# Side-chain preferences of a minibinder against a Bacteroidota ester cyclase

The target is an ester cyclase from Bacteroidota, or possibly one domain of it. Its binding site combines loops with neighbouring helices, and the binder is a 77-residue miniprotein.

Target sequence: MSTAQNKNLLLQYNKEVIEKGDMEFFQQIATVDFINHSAPEGMSNGIDGVIYFFANVIHTALTDITVHVLDMVAEENKVATRKEINGIHTGSLFGIPATGKKITITVIDIFTVLDGKLKEHWGENNFASVIQSLQ

Starting binder: SLKDLAGAHLDPDDEEAQKKEVRKLVKKLGKNAAIIQSAGKMFFLPPNADEKQFEQMDKFVERAFKKGESVTLYPVN

Folding the sequences together gives this model.
């Protein structure tokens, strides 16, 4: 597959899964043995962990979720992205009642693509610092 | 609550006291999920966690103490 096709897959992931919370779409575009190497300890590092995080943590706490892709580079089967995930804090987030504040989570991550599907993920983000700032 | 562990007076050199306090606070959450955070790292405790999952949480807390870090507990939903 081309690097352009791999970038497009990641743009679809950012829009359909992150912004819209479409977990059925995520299951369609990820390999059955998908691995998030950066999953928190105790959380599934597979498809179920991604579903839980976006469906049960993010989309229950934030509204008006958008993803701004700042950089995206691809080579071979890898896509590296620098992005911001924005939302409005309108529901409970880790026990913090809605504040109405705009939240911005910064992310740098790498996905591998296998046969047109997401296979592996590594990432770094400032989510923990954002949570602390809401206290 | 977000202040449960942050407000507790715990000896940073007493791993057993901190693990006991974390378990005590998680039990107050009932069968809900929780996040335990230390120095930007997170441990997710799933809902209806079993003893093996609590033991994994204990190891996370223990590693945090060995580094001189504090822990914070967040209920999930």
């Amino acid at each position: 597959m081309s690097t352009a096709q791999n970038k497009n897959l990641l743009l679809q992931y950012n829009k359909e899964v992150i912004e819209k919370g479409d977990m059925e779409f995520f299951q369609q575009i990820a390999t059955v043995d998908f691995i998030n190497h950066s999953a928190p300890e105790g959380m599934s590092n597979g498809i179920d962990g991604v579903i839980y995080f976006f469906a049960n943590v993010i989309h229950t706490a934030l509204t008006d979720i958008t993803v701004h892709v700042l950089d995206m580079v691809a080579e071979e089967n890898k896509v590296a992205t620098r992005k911001e995930i924005n939302g409005i804090h309108t529901g409970s987030l880790f026990g913090i009642p809605a504040t109405g504040k705009k939240i911005t989570i910064t992310v740098i991550d790498i996905f591998t693509v296998l046969d047109g599907k997401l296979k592996e993920h590594w990432g770094e983000n400032n989510f923990a610092s954002v949570i602390q700032s809401l206290q | 609550s977000l202040k449960d562990l942050a407000g507790a007076h715990l000896d940073p050199d007493d791993e057993e006291a901190q693990k006991k306090e974390v378990r005590k606070l998680v039990k107050k959450l009932g069968k809900n999920a929780a996040i335990i955070q230390s120095a930007g790292k997170m441990f997710f405790l799933p809902p209806n966690a079993d003893e093996k999952q609590f033991e994994q949480m204990d190891k996370f807390v223990e590693r945090a103490f060995k580094k001189g870090e504090s822990v914070t507990l967040y209920p999930v939903n």

The target's loops include Pro40 to Met43 and Phe94 to Pro97, while its helices contribute Tyr52 and a patch around Ile131. All structures and outcomes here are computational predictions of the interface, not measurements. Substitutions are always in the binder, and each candidate is compared with its parent, the best design so far.

## The Glu41 loop and the binder's periphery

The first candidate, with tryptophan in place of Phe43 and serine in place of Asn77, is predicted to bind worse. In the parent, Phe43 rests against the target's Glu41 and Gly42, and Asn77 hydrogen-bonds to the target's Asn56 and Thr60. The candidate cannot be placed reliably, and neither substitution can be singled out.

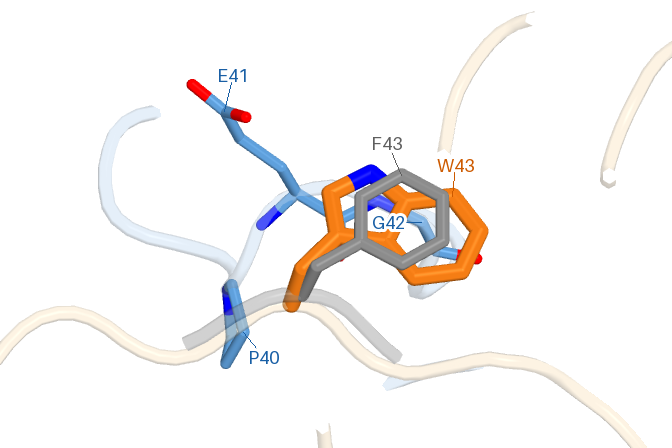
Tryptophan in place of Phe43 near the target's Pro40, Glu41 and Gly42, with the old side chain gray, the new one orange and target residues blue. Dashes in these pictures mark polar contacts in a single prediction; the text follows the consensus of the predictions, so the two can differ.

Aspartate in place of Ala39 is predicted to be neutral. Neither residue makes steady contact from this loop, and the backbone hydrogen bond between the binder's Met42 and the target's Glu41 disappears without evident cost.

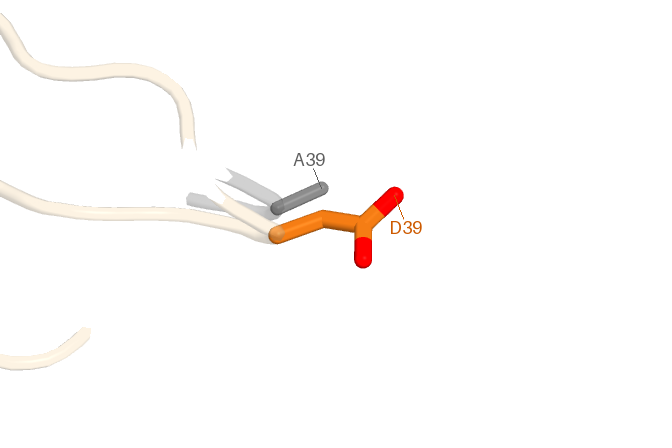
Aspartate in place of Ala39, with no target residue close enough to draw.

Tyrosine in place of Pro46, with asparagine in place of Arg63, comes out behind in the prediction. Pro46 only grazes the target's Gly42, whereas Arg63 forms a salt bridge with the target's Glu41. With no dependable model of the new complex, either altered loop geometry or lost charge could be responsible.

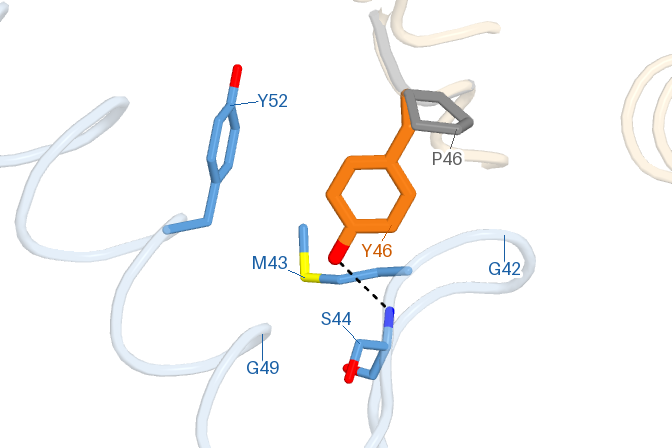
Tyrosine in place of Pro46, near the target's Gly42, Met43 and Tyr52.

Alanine in place of Lys3 leaves predicted binding about the same. Neither side chain engages the target steadily, and this parent is kept.

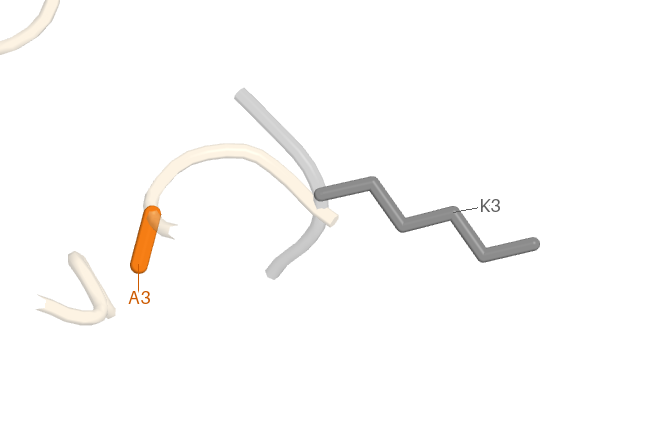
Alanine in place of Lys3, with no target residue in range.

## The strands facing Tyr52 and Phe94

Tyrosine in place of Phe44 is predicted to be deleterious. Phe44 makes a backbone hydrogen bond with the target's Glu41 and lies against its Gly42, Met43 and Tyr52. The candidate's placement is uncertain, but the added hydroxyl may be hard to accommodate among these largely nonpolar neighbours.

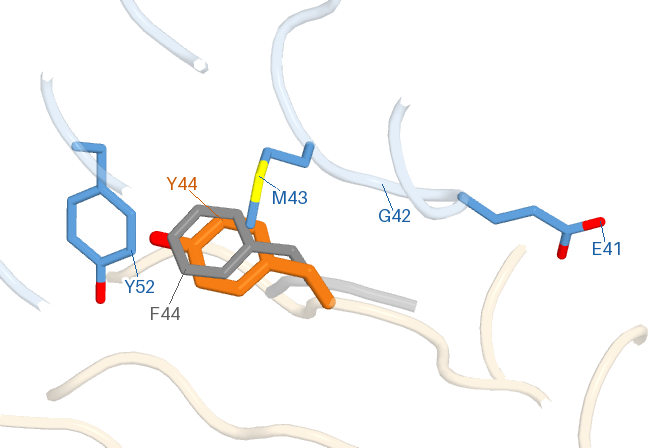
Tyrosine in place of Phe44, beside the target's Glu41, Gly42, Met43 and Tyr52.

Alanine in place of Ile35 is predicted to bind more tightly and becomes the parent. Both residues touch the target's Phe94, so the smaller one may let the strand settle more comfortably against the ring. The binder's Asn77 gains a backbone hydrogen bond to the target's Tyr52, while its Met42 and Pro75 lose theirs.

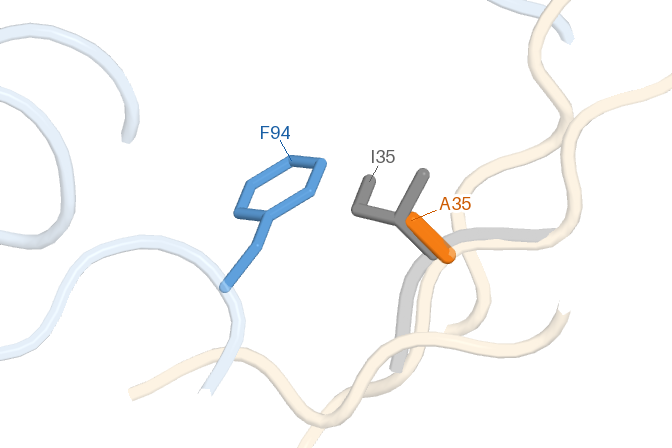
Alanine in place of Ile35, against the target's Phe94.

Glutamate in place of Phe44, with methionine in place of Arg63, gives a large predicted loss. No reliable arrangement emerges. The pair swaps a well-packed ring for a negative charge near the target's Glu41 and removes that residue's salt-bridge partner; either could contribute.

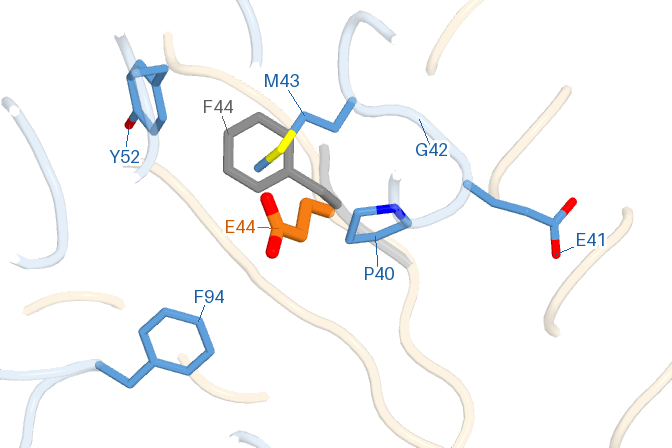
Glutamate in place of Phe44, overlaid on the parent's pose near the target's Glu41, Met43 and Tyr52.

Phenylalanine in place of Leu10, with isoleucine in place of Val61, is predicted to be beneficial, and both are carried forward. Neither position contacts the target steadily, so any explanation is indirect, perhaps altered packing within the binder. The binder's Met42 now reaches the target's Pro40 and regains its bond to Glu41, but leaves Ala128.

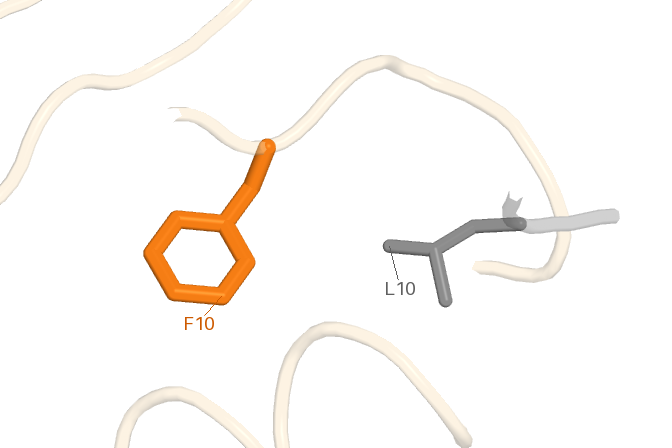
Phenylalanine in place of Leu10, with no target residue near enough to show.

Leucine in place of Phe44 is predicted to bind more weakly. It keeps the backbone bond to the target's Glu41 and the contacts with Met43 and Tyr52, but loses Gly42. Hydrophobicity alone thus seems insufficient: a flat ring may cover the glycine better than a branched chain.

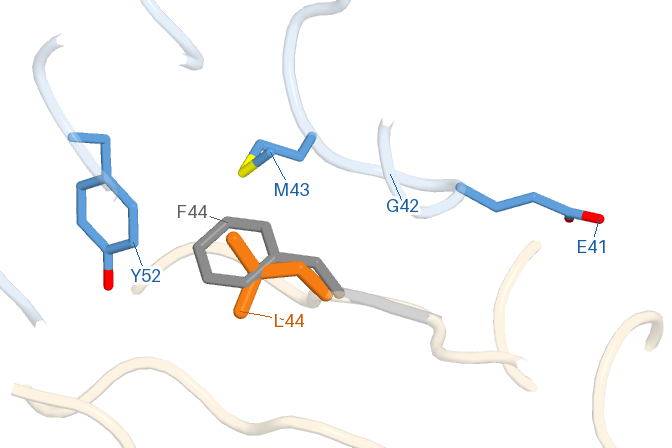
Leucine in place of Phe44, among the target's Glu41, Gly42, Met43 and Tyr52.

## The Phe94 loop and the Ile131 helix

Phenylalanine in place of Pro75 is predicted to be neutral and is not retained. Proline nestles against the target's Phe94 and Gly95. Phenylalanine, which has the backbone NH that proline lacks, forms backbone hydrogen bonds with both but stays packed only against Gly95, an apparently even exchange.

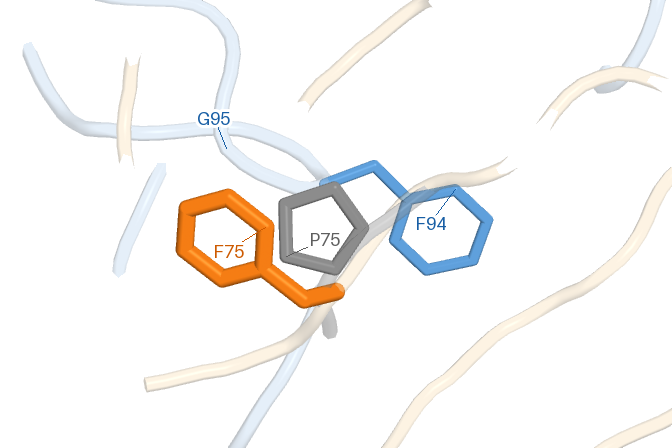
Phenylalanine in place of Pro75, beside the target's Phe94 and Gly95.

Glutamine in place of Ala6, with methionine in place of Tyr74, comes out behind in the prediction. Tyr74 spans the target's Phe94, Ile131 and Gln135 and hydrogen-bonds to the last, whereas methionine retains only Phe94. Gln6 adds a hydrogen bond to the target's Gly95 but lacks alanine's backbone bond to Gln135. Losing the aromatic ring and its hydroxyl is a plausible cause, though not an isolated one.

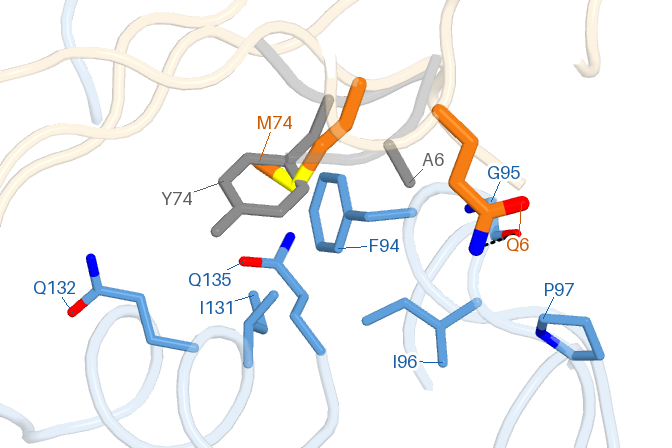
Methionine in place of Tyr74 and glutamine in place of Ala6, near the target's Phe94, Gly95, Ile131 and Gln135.

Alanine in place of Lys3, with isoleucine in place of Gln37, produces a large predicted gain and becomes the parent. Position 3 now touches the target's Pro97 as either lysine or alanine. Gln37 meets only the target's Ala128, while isoleucine also reaches Ile131 and Gln132, plausibly burying more nonpolar helix surface. This makes isoleucine the likelier contributor, although the neutral prediction for Ala3 alone came from an earlier parent without the Pro97 contact.

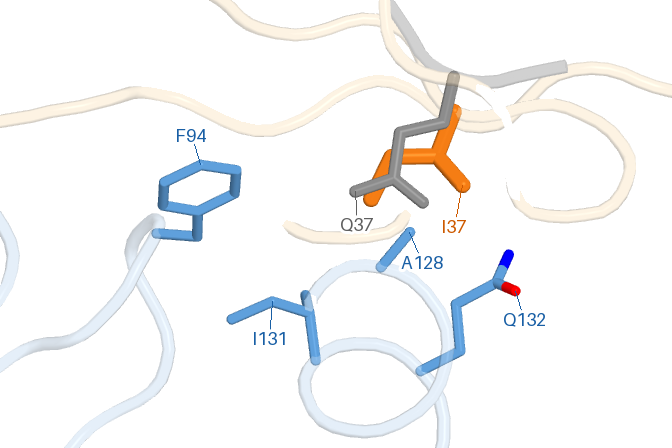
Isoleucine in place of Gln37, near the target's Phe94, Ala128, Ile131 and Gln132.

## Across the site, from Pro40 to Phe94

With leucine in place of both Met42 and Pro46, the candidate is predicted to bind far worse. Met42 links the target's Pro40, Phe94, Phe127 and Ala128, while Pro46 merely brushes its Gly42. Neither leucine holds a steady contact, and the binder shifts, parting its Phe44 from the target's Gly42 and its Val76 from Tyr52. Methionine's flexible, unbranched chain may fit where leucine cannot, but the loop substitution could also be responsible.

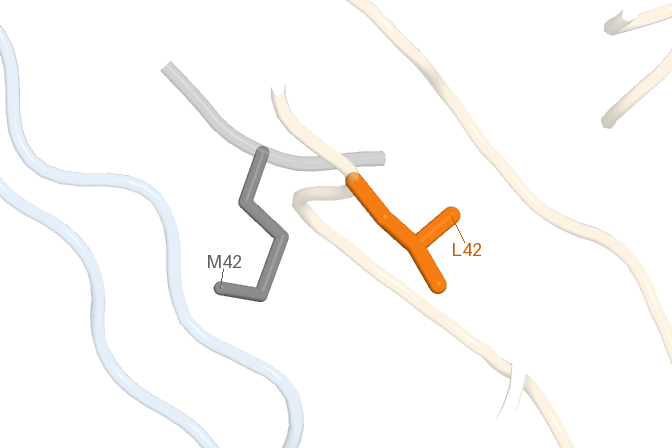
Leucine in place of Met42, with the parent overlaid on the new pose and no target residue in range.

Isoleucine in place of Pro75 is predicted to be deleterious. Like phenylalanine, it forms backbone hydrogen bonds with the target's Phe94 and Gly95, but it lies snugly against neither, and the binder's Ala6 loses its bond to the target's Gln135. The new bonds appear to compensate only when some packing survives.

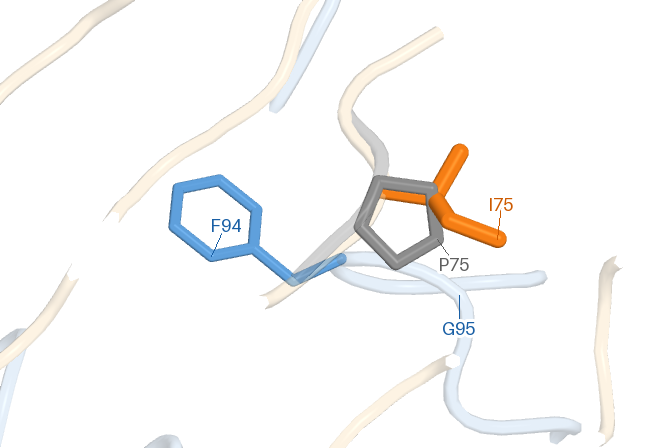
Isoleucine in place of Pro75, beside the target's Phe94 and Gly95.

Lysine in place of Arg63 makes little predicted difference, and arginine stays. The salt bridge to the target's Glu41 disappears, suggesting that it contributes little in this parent. Lysine is still positive, however, so the charge itself may matter.

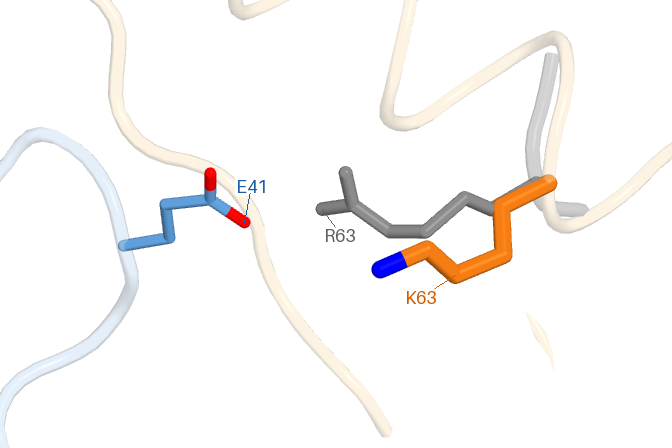
Lysine in place of Arg63, near the target's Glu41.

Histidine in place of Phe43, with methionine in place of Val76, is predicted to bind more weakly. Histidine keeps contact with the target's Glu41 and adds a hydrogen bond to it, but loses Gly42. Methionine meets the target's Tyr52 and Phe94 just as valine does. Poorer coverage of the glycine may matter again, though the two effects cannot be separated.

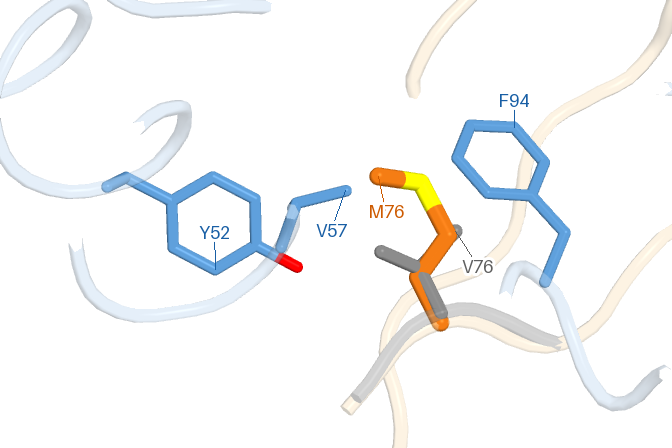
Methionine in place of Val76, near the target's Tyr52, Val57 and Phe94.

## What the target asks of a binder

The best design carries Ala3, Phe10, Ala35, Ile37 and Ile61. It has a confidently modelled interface and is predicted to bind far better than the starting binder.

Final binder: SLADLAGAHFDPDDEEAQKKEVRKLVKKLGKNAAAIISAGKMFFLPPNADEKQFEQMDKFIERAFKKGESVTLYPVN

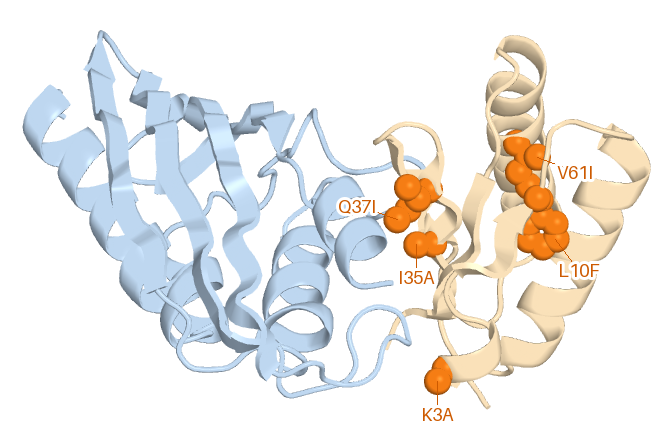
The final complex, with the target pale blue, the binder pale orange and side chains that differ from the start as orange spheres.

The predictions favor closely fitted, mostly nonpolar side chains on the binder's strands. The clearest preferences are phenylalanine at binder position 44, against the target's Gly42, Met43 and Tyr52, and a small residue at 35, beside its Phe94. Isoleucine at 37 appears to suit the target's helix from Ala128 to Gln132.

The binder's Met42, Phe43, Tyr74 and Val76 also carry the interface and are best kept, although each was replaced only alongside another substitution. Position 75 accepts proline or phenylalanine, 63 accepts arginine or lysine, and Phe10 and Ile61 are favored as a pair.

The predictions disfavor tyrosine or leucine at 44, probably glutamate there too, and isoleucine at 75. More generally, they caution against giving up close packing for an extra hydrogen bond.